Reshaping a helical minibinder for an AbaA-like protein

The starting design is a 64-residue minibinder that lays two helices against a putative AbaA-like regulatory protein from Actinokineospora.

The target sequence, which may be one domain of the protein: MVDGPDEPGADGGPAMAEVVLGVEAPGVPPASDLRRELTRRLADLGPDRLDVLHLVCGEFLANAREHGGGVRGVRVGRTAQPDVLRVEVDDHSPVLPVVMPKDIEAVTGRGMFLVESLSLAWGATPAHEGKTVWAAVPCDPIPPRPVPTDAQSGAQSAG

The starting binder: SARERIRRLISRIAAWFRGESDLDPETVEEALKELNEASREERREFREEMRRENRGGGRGRRRR

Computed backbone of the complex, before any changes:
Amino acid sequence: MVDGPDEPGADGGPAMAEVVLGVEAPGVPPASDLRRELTRRLADLGPDRLDVLHLVCGEFLANAREHGGGVRGVRVGRTAQPDVLRVEVDDHSPVLPVVMPKDIEAVTGRGMFLVESLSLAWGATPAHEGKTVWAAVPCDPIPPRPVPTDAQSGAQSAG
Amino acid sequence: SARERIRRLISRIAAWFRGESDLDPETVEEALKELNEASREERREFREEMRRENRGGGRGRRRR
């Protein structure tokens, strides 16, 4: 299906209500250390609810290094929606990312297909010296269909 | 359950991207397509809600 969000550029995503981790170059750690630190800081969610976060962060970092001239900063935070996290990565390039949805075997573009497949929304916005790419990612793999959670008690998901 | 199956699928995909799995690329591609299809309505609804909030005038302030 070609109706995917391949329109980065509008920051229509949810605001970062609570910063969980924010680092700026030259203090950006290796990806494995970042994963470990995010797992520690998000321990209330449990590690098996963070796979989407780690995959999306990893792809954003790889894109920044390979196509964005390096990583200027990384921020991960909670949104007003308790099951949605926000990821932001700053790089040095104003060139917006592209999605190559059919070519998972290609080295180029496969990461953005993953981001599009796993994220609720994503985009990119201009920044002072490059761009910020962002994503809204679920803490669960696929959130349940929305029902008013504050107005409905006793609704149970499987399990 | 469907949620647990999807979580396992994502974990297998994550292991594959890290080089920790021997799954063939076709199996991974099928899994990604399945996840993409399964989440499509929720992504669309999420983006529509965000678009309403960006207009700044609607009654979309309710938590839904």

On binder helix 1, I6, R7 and I10 gather around target P141, R3 forms a salt bridge with target D140, and F17 meets target R110 and L114. On helix 2, L32, L35 and N36 follow the target helix bearing F113, L114, S117 and L118, while F46 sits among target P14, V84, L120, A121 and A136. All structures here are computed, and every effect on binding is a prediction rather than a measurement.

Each design makes replacements in the current lead, the best binder so far, and is compared with it. Replacements always name binder residues.

What does L35F do in the middle of helix 2?

Result: The design ranks worse, and the starting binder stays the lead. L35 rests against target L118, whereas the phenylalanine version cannot be placed reliably. A rigid ring may be too bulky for a spot that suits leucine.

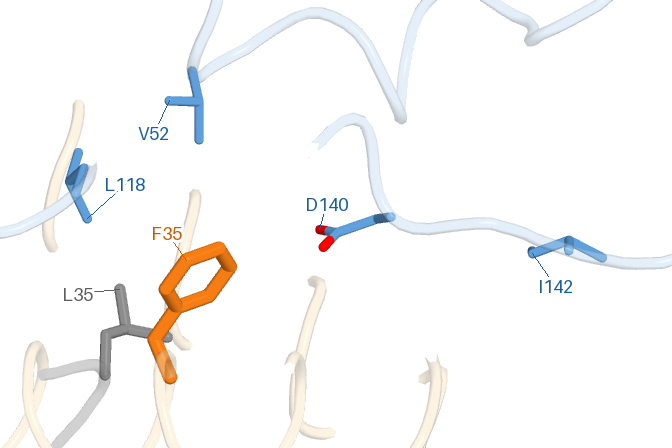
L35F with target V52, L118, D140 and I142; close-ups show the old side chain in gray, the new one in orange and target residues in blue. Only one of the repeated predictions is pictured each time, with dashes for its possible hydrogen bonds; the discussion ignores those that don't recur across predictions.

How does V28Y, earlier in the same helix, fare?

Result: It ranks better and becomes the current lead. V28 only grazes target I104, and the tyrosine makes no consistent target contact. The binder shifts, and its I6 leaves target P141. These contacts do not explain the gain.

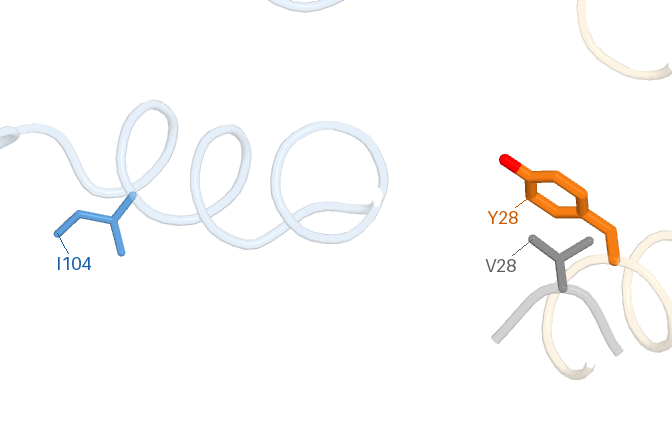
V28Y shown with target I104.

What happens with R7K in helix 1 and R51Y in helix 2?

Result: The pair ranks far worse and is dropped. R7 lies against target P141, R51 has no lasting target contact, and the variant has no dependable placement. Lysine keeps the charge but lacks arginine's flat, hydrogen-bonding tip. That could matter, though R51Y may also be responsible.

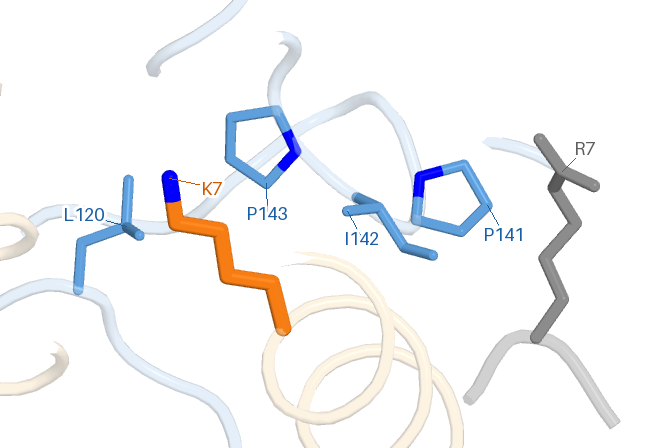
R7K with target L120, P141, I142 and P143, the variant overlaid on the earlier design's pose.

Does E53V, late in helix 2, change anything?

Result: The ranking is about the same, and the lead keeps E53. Neither glutamate nor valine holds a contact with the target, which may be why removing the charge makes so little difference.

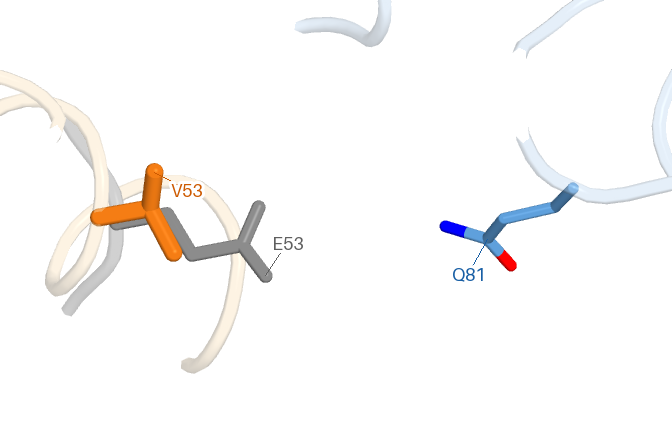
E53V shown with target Q81.

What about I6R together with E53I?

Result: The predicted effect is positive, and both enter the lead. Binder I6 now lies against target I142, while its arginine successor brushes P138. Position 53 goes from no regular contact to a light touch on target Q81. As the binder shifts, its R7 picks up target I142 and its R47 leaves target A121. Arginine may suit the neighborhood of the target's acidic D140, but neither replacement can be credited alone.

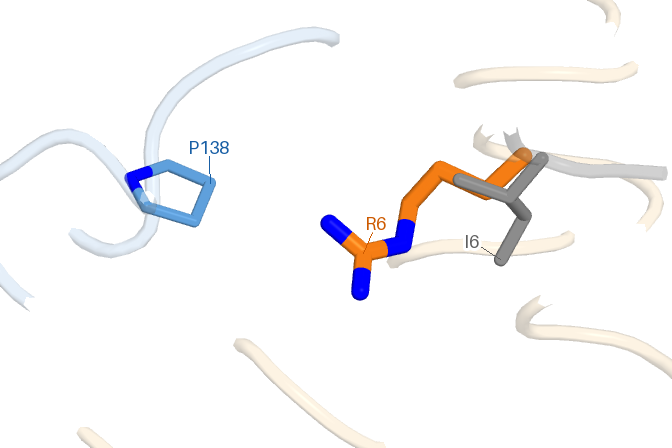
I6R with target P138, the old binder overlaid on the new pose.

How does F17A in helix 1 compare?

Result: It is expected to reduce affinity and is not kept. In the lead, F17 lies against target L55 and L114, but alanine only just reaches L55. Binder R18 also comes near the like-charged target R35, and binder E42 loses target L120. The likely cost is removing a large nonpolar group from between two leucines.

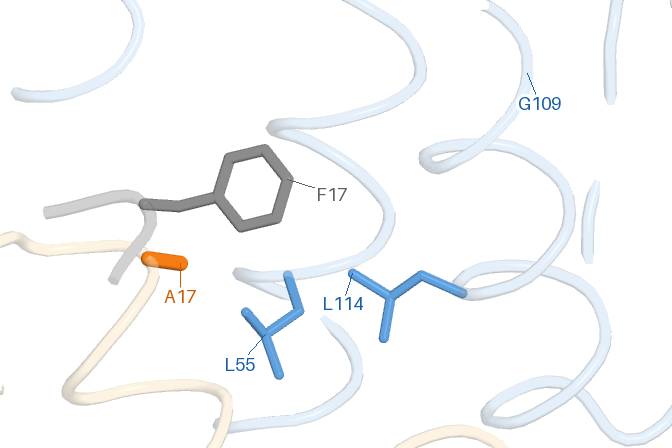
F17A shown with target L55, G109 and L114.

What is the effect of E29L in helix 2?

Result: The design ranks worse, so E29 stays. The glutamate has no persistent contact in the lead, while leucine settles against target I104. The binder shifts: its R6 hydrogen-bonds to the backbone of target L118, its R43 meets target E116, and its R7 trades target I142 for a salt bridge with D140. These seemingly useful contacts leave the decline unexplained.

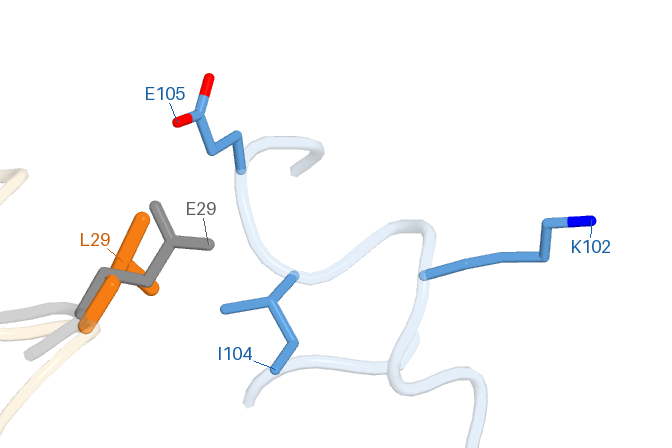
E29L shown with target K102, I104 and E105.

How does the binder respond to I10T in helix 1?

Result: The replacement is expected to enhance affinity and joins the lead. Isoleucine sits against target V52 and L118, whereas threonine makes only glancing contact with those two and D51. Binder R7 gains contact with target D140, and binder E42 loses target L120. A smaller, more polar side chain may fit better beside the target's aspartate, or let neighboring residues settle.

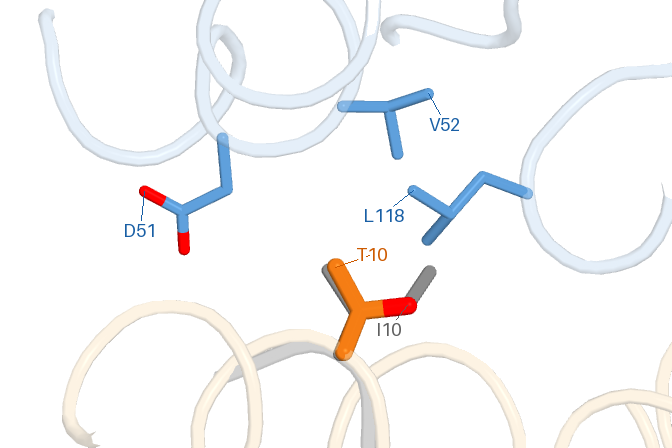
I10T shown with target D51, V52 and L118.

What follows from combining E29M and R43E in helix 2?

Result: This design ranks better and takes over as lead. Methionine reaches target E105, where E29 had no stable partner. Position 43 moves from target S119 and L120 to L120 and A121. In the shifted pose, binder R3 forms a salt bridge with target D83, and binder L32 and K33 gain target S117 and F113, respectively. Improved seating of both helices is a plausible reason, but the two replacements' contributions cannot be separated.

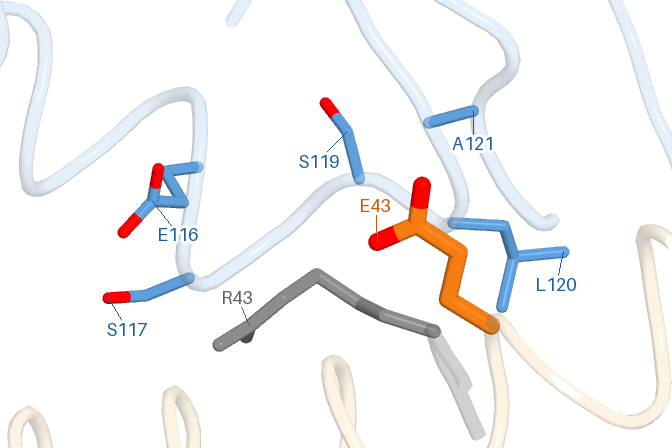
R43E shown with target E116, S117, S119, L120 and A121.

What does F17K do to the new lead?

Result: The predicted effect is strongly negative, and F17 stays. The ring's contacts with target L55 and L114 disappear. In a different pose, lysine lies against target S117 and hydrogen-bonds to the backbone of E116 and S119. A charged tip probably suits the leucine patch poorly, and, as with alanine, the large nonpolar group is gone.

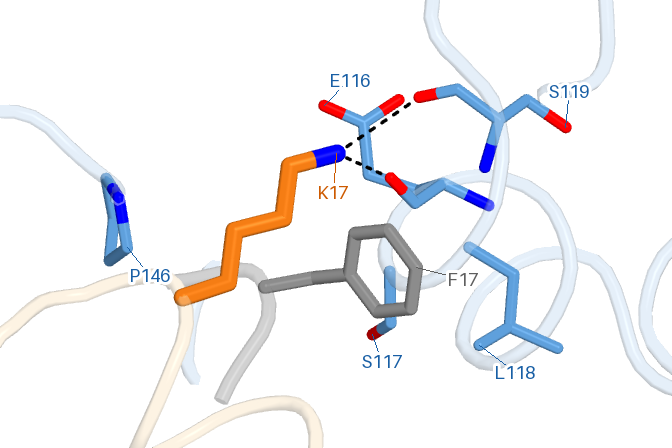
F17K with target E116, S117, L118, S119 and P146, the old binder overlaid on the new pose.

How do S39F and I53F, both in helix 2, fare together?

Result: They rank far worse, and neither is kept. In the lead, S39 hydrogen-bonds to the backbone of target S117, and I53 skims target Q81. With two phenylalanines, the binder's position becomes uncertain. A ring at 39 cannot make that bond and may crowd the target helix, although I53F could share the blame.

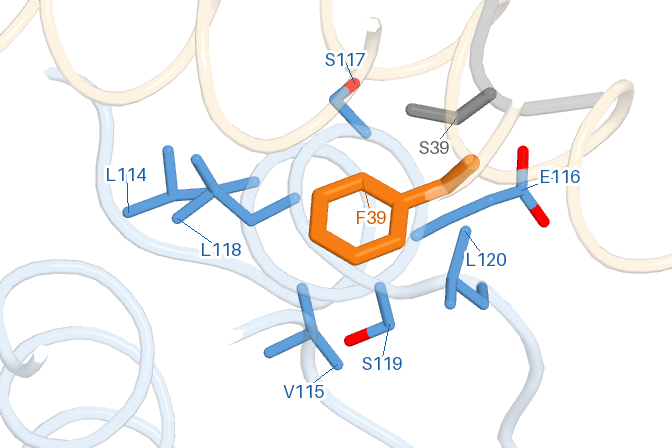
S39F with target residues L114 through L120, the variant overlaid on the earlier design's pose.

What comes of reversing a helix 2 charge with E42R?

Result: It is expected to hurt substantially and is set aside. Like the glutamate, arginine touches target L120, and it adds a salt bridge with D140. But the binder shifts, and its R3, R6 and R7 lose contacts with target D83, P138 and D140, respectively, while R7 gains I142. The new arginine seems to compete with helix 1 for the same acidic patch.

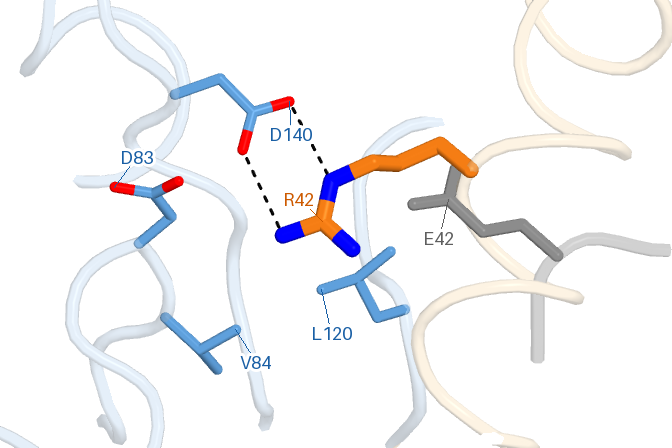
E42R shown with target D83, V84, L120 and D140.

What if E42R is paired with L32V?

Result: This design also ranks far worse, leaving the lead unchanged. Binder L32 contacts target F113, L114 and S117, and binder E42 contacts L120, but the variant finds no convincing placement. The shorter valine may fall short of its partners. Since E42R alone already fares badly, the cost of L32V is unclear.

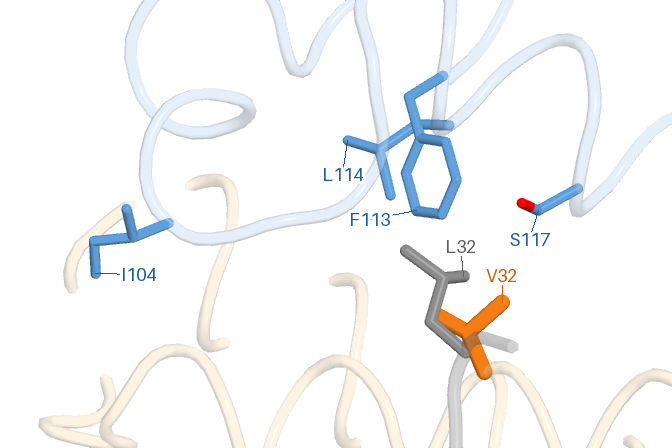
L32V shown with target I104, F113, L114 and S117.

How do K33R and E43Q, two conservative replacements in helix 2, compare?

Result: The predicted effect is negative, so K33 and E43 remain. Arginine gives up lysine's contact with target F113. Glutamine keeps target L120, loses A121 and hydrogen-bonds to the backbone of E116 and S119. The binder shifts, bringing its T10 against target L118, but its R3, L32 and E42 lose target D83, S117 and L120, respectively. Those losses may outweigh the new bonds, and either replacement could cause them.

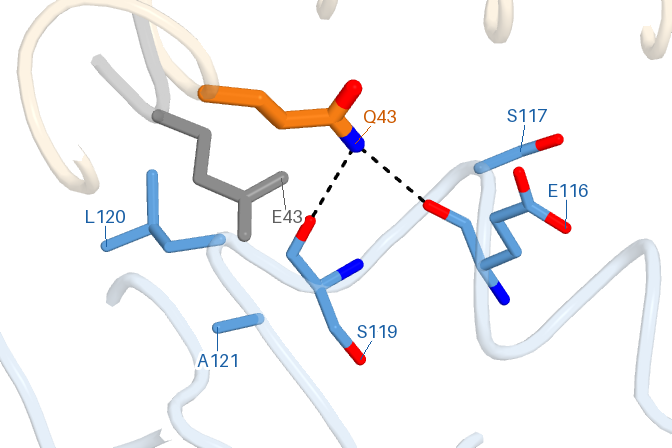
E43Q shown with target E116, S117, S119, L120 and A121.

What happens when A2P, at the start of helix 1, accompanies F17K?

Result: The combination ranks far worse and is discarded. Position 2 has no sustained target contact as alanine or proline. Position 17 again leaves target L55 and L114 in a different pose, with lysine bonding to the backbone of E116 and S119 and touching S117 and P146. This closely resembles F17K alone.

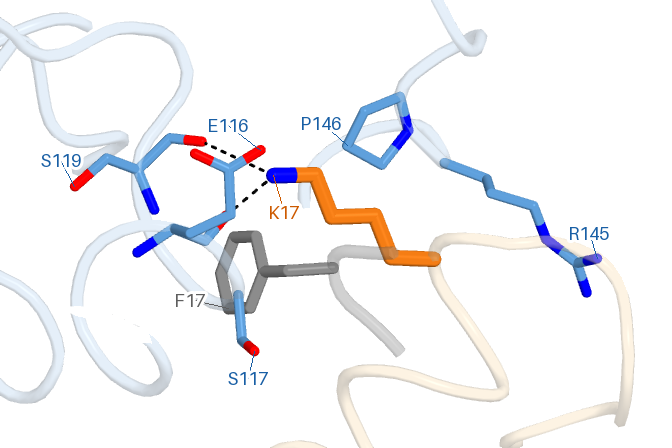
F17K with target E116, S117, S119, R145 and P146, the old binder overlaid on the new pose.

And F17K with E48A in helix 2?

Result: A large reduction in affinity is expected, and the lead stands. Neither residue at 48 engages the target consistently. The pose changes, with K17 touching target S117 and bonding to its backbone in place of the ring's leucine contacts. F17K alone is enough for a decline of this kind.

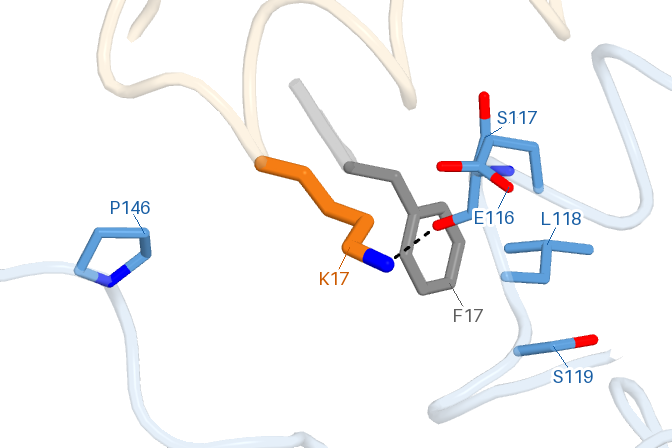
F17K with target E116, S117, L118, S119 and P146, the old binder overlaid on the new pose.

What does R7A do in helix 1?

Result: It ranks far worse and is not carried forward. R7 forms a salt bridge with target D140, hydrogen-bonds to the backbone of P141 and lies against P143. Alanine can make neither side-chain bond, and in a different pose it merely grazes target A106. The arginine probably anchors this end of the binder.

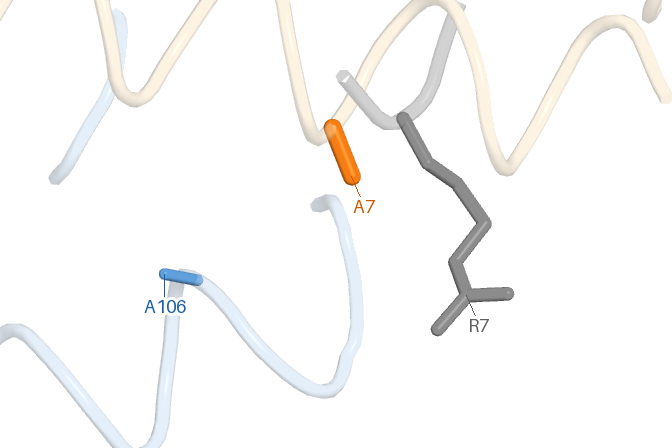
R7A with target A106, the old binder overlaid on the new pose.

The best design overall carries I6R, I10T, V28Y, E29M, R43E and E53I. It ranks far better than the start, and its interface is predicted with confidence.

The final binder: SARERRRRLTSRIAAWFRGESDLDPETYMEALKELNEASREEEREFREEMRRINRGGGRGRRRR

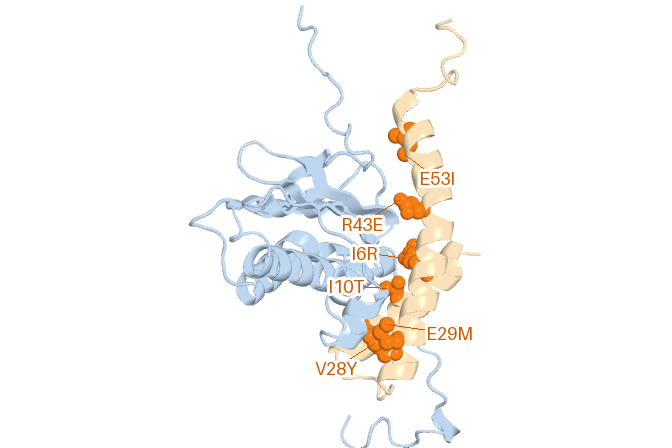
The whole final complex, with the target in pale blue, the binder in pale orange and side chains that differ from the start as orange spheres.

For this target, the predictions favor positive charge early in binder helix 1, where R3, R6 and R7 all form salt bridges with target D140 and R3 also reaches D83. They favor a large nonpolar side chain at binder 17, against target L55 and L114. R7 and F17 have the clearest support from single replacements. At binder 10, threonine is preferred to isoleucine.

Along helix 2, the favored design has leucines at 32 and 35 against the target's F113 to L118 stretch, a small hydrogen-bonding serine at 39, and glutamates at 42 and 43 beside target L120. Binder N36 and R40 add hydrogen bonds, and F46 and M50 cover the area around target P14, though these four are never varied. Tyrosine at 28 is favored for reasons the contacts do not reveal, while M29, E43, R6 and I53 are supported only in pairs.

The predictions argue against alanine at binder 7, alanine or lysine at 17, leucine at 29, phenylalanine at 35 and arginine at 42, and more tentatively against a ring at 39. Above all, they favor keeping both helices seated over adding a contact that displaces existing ones.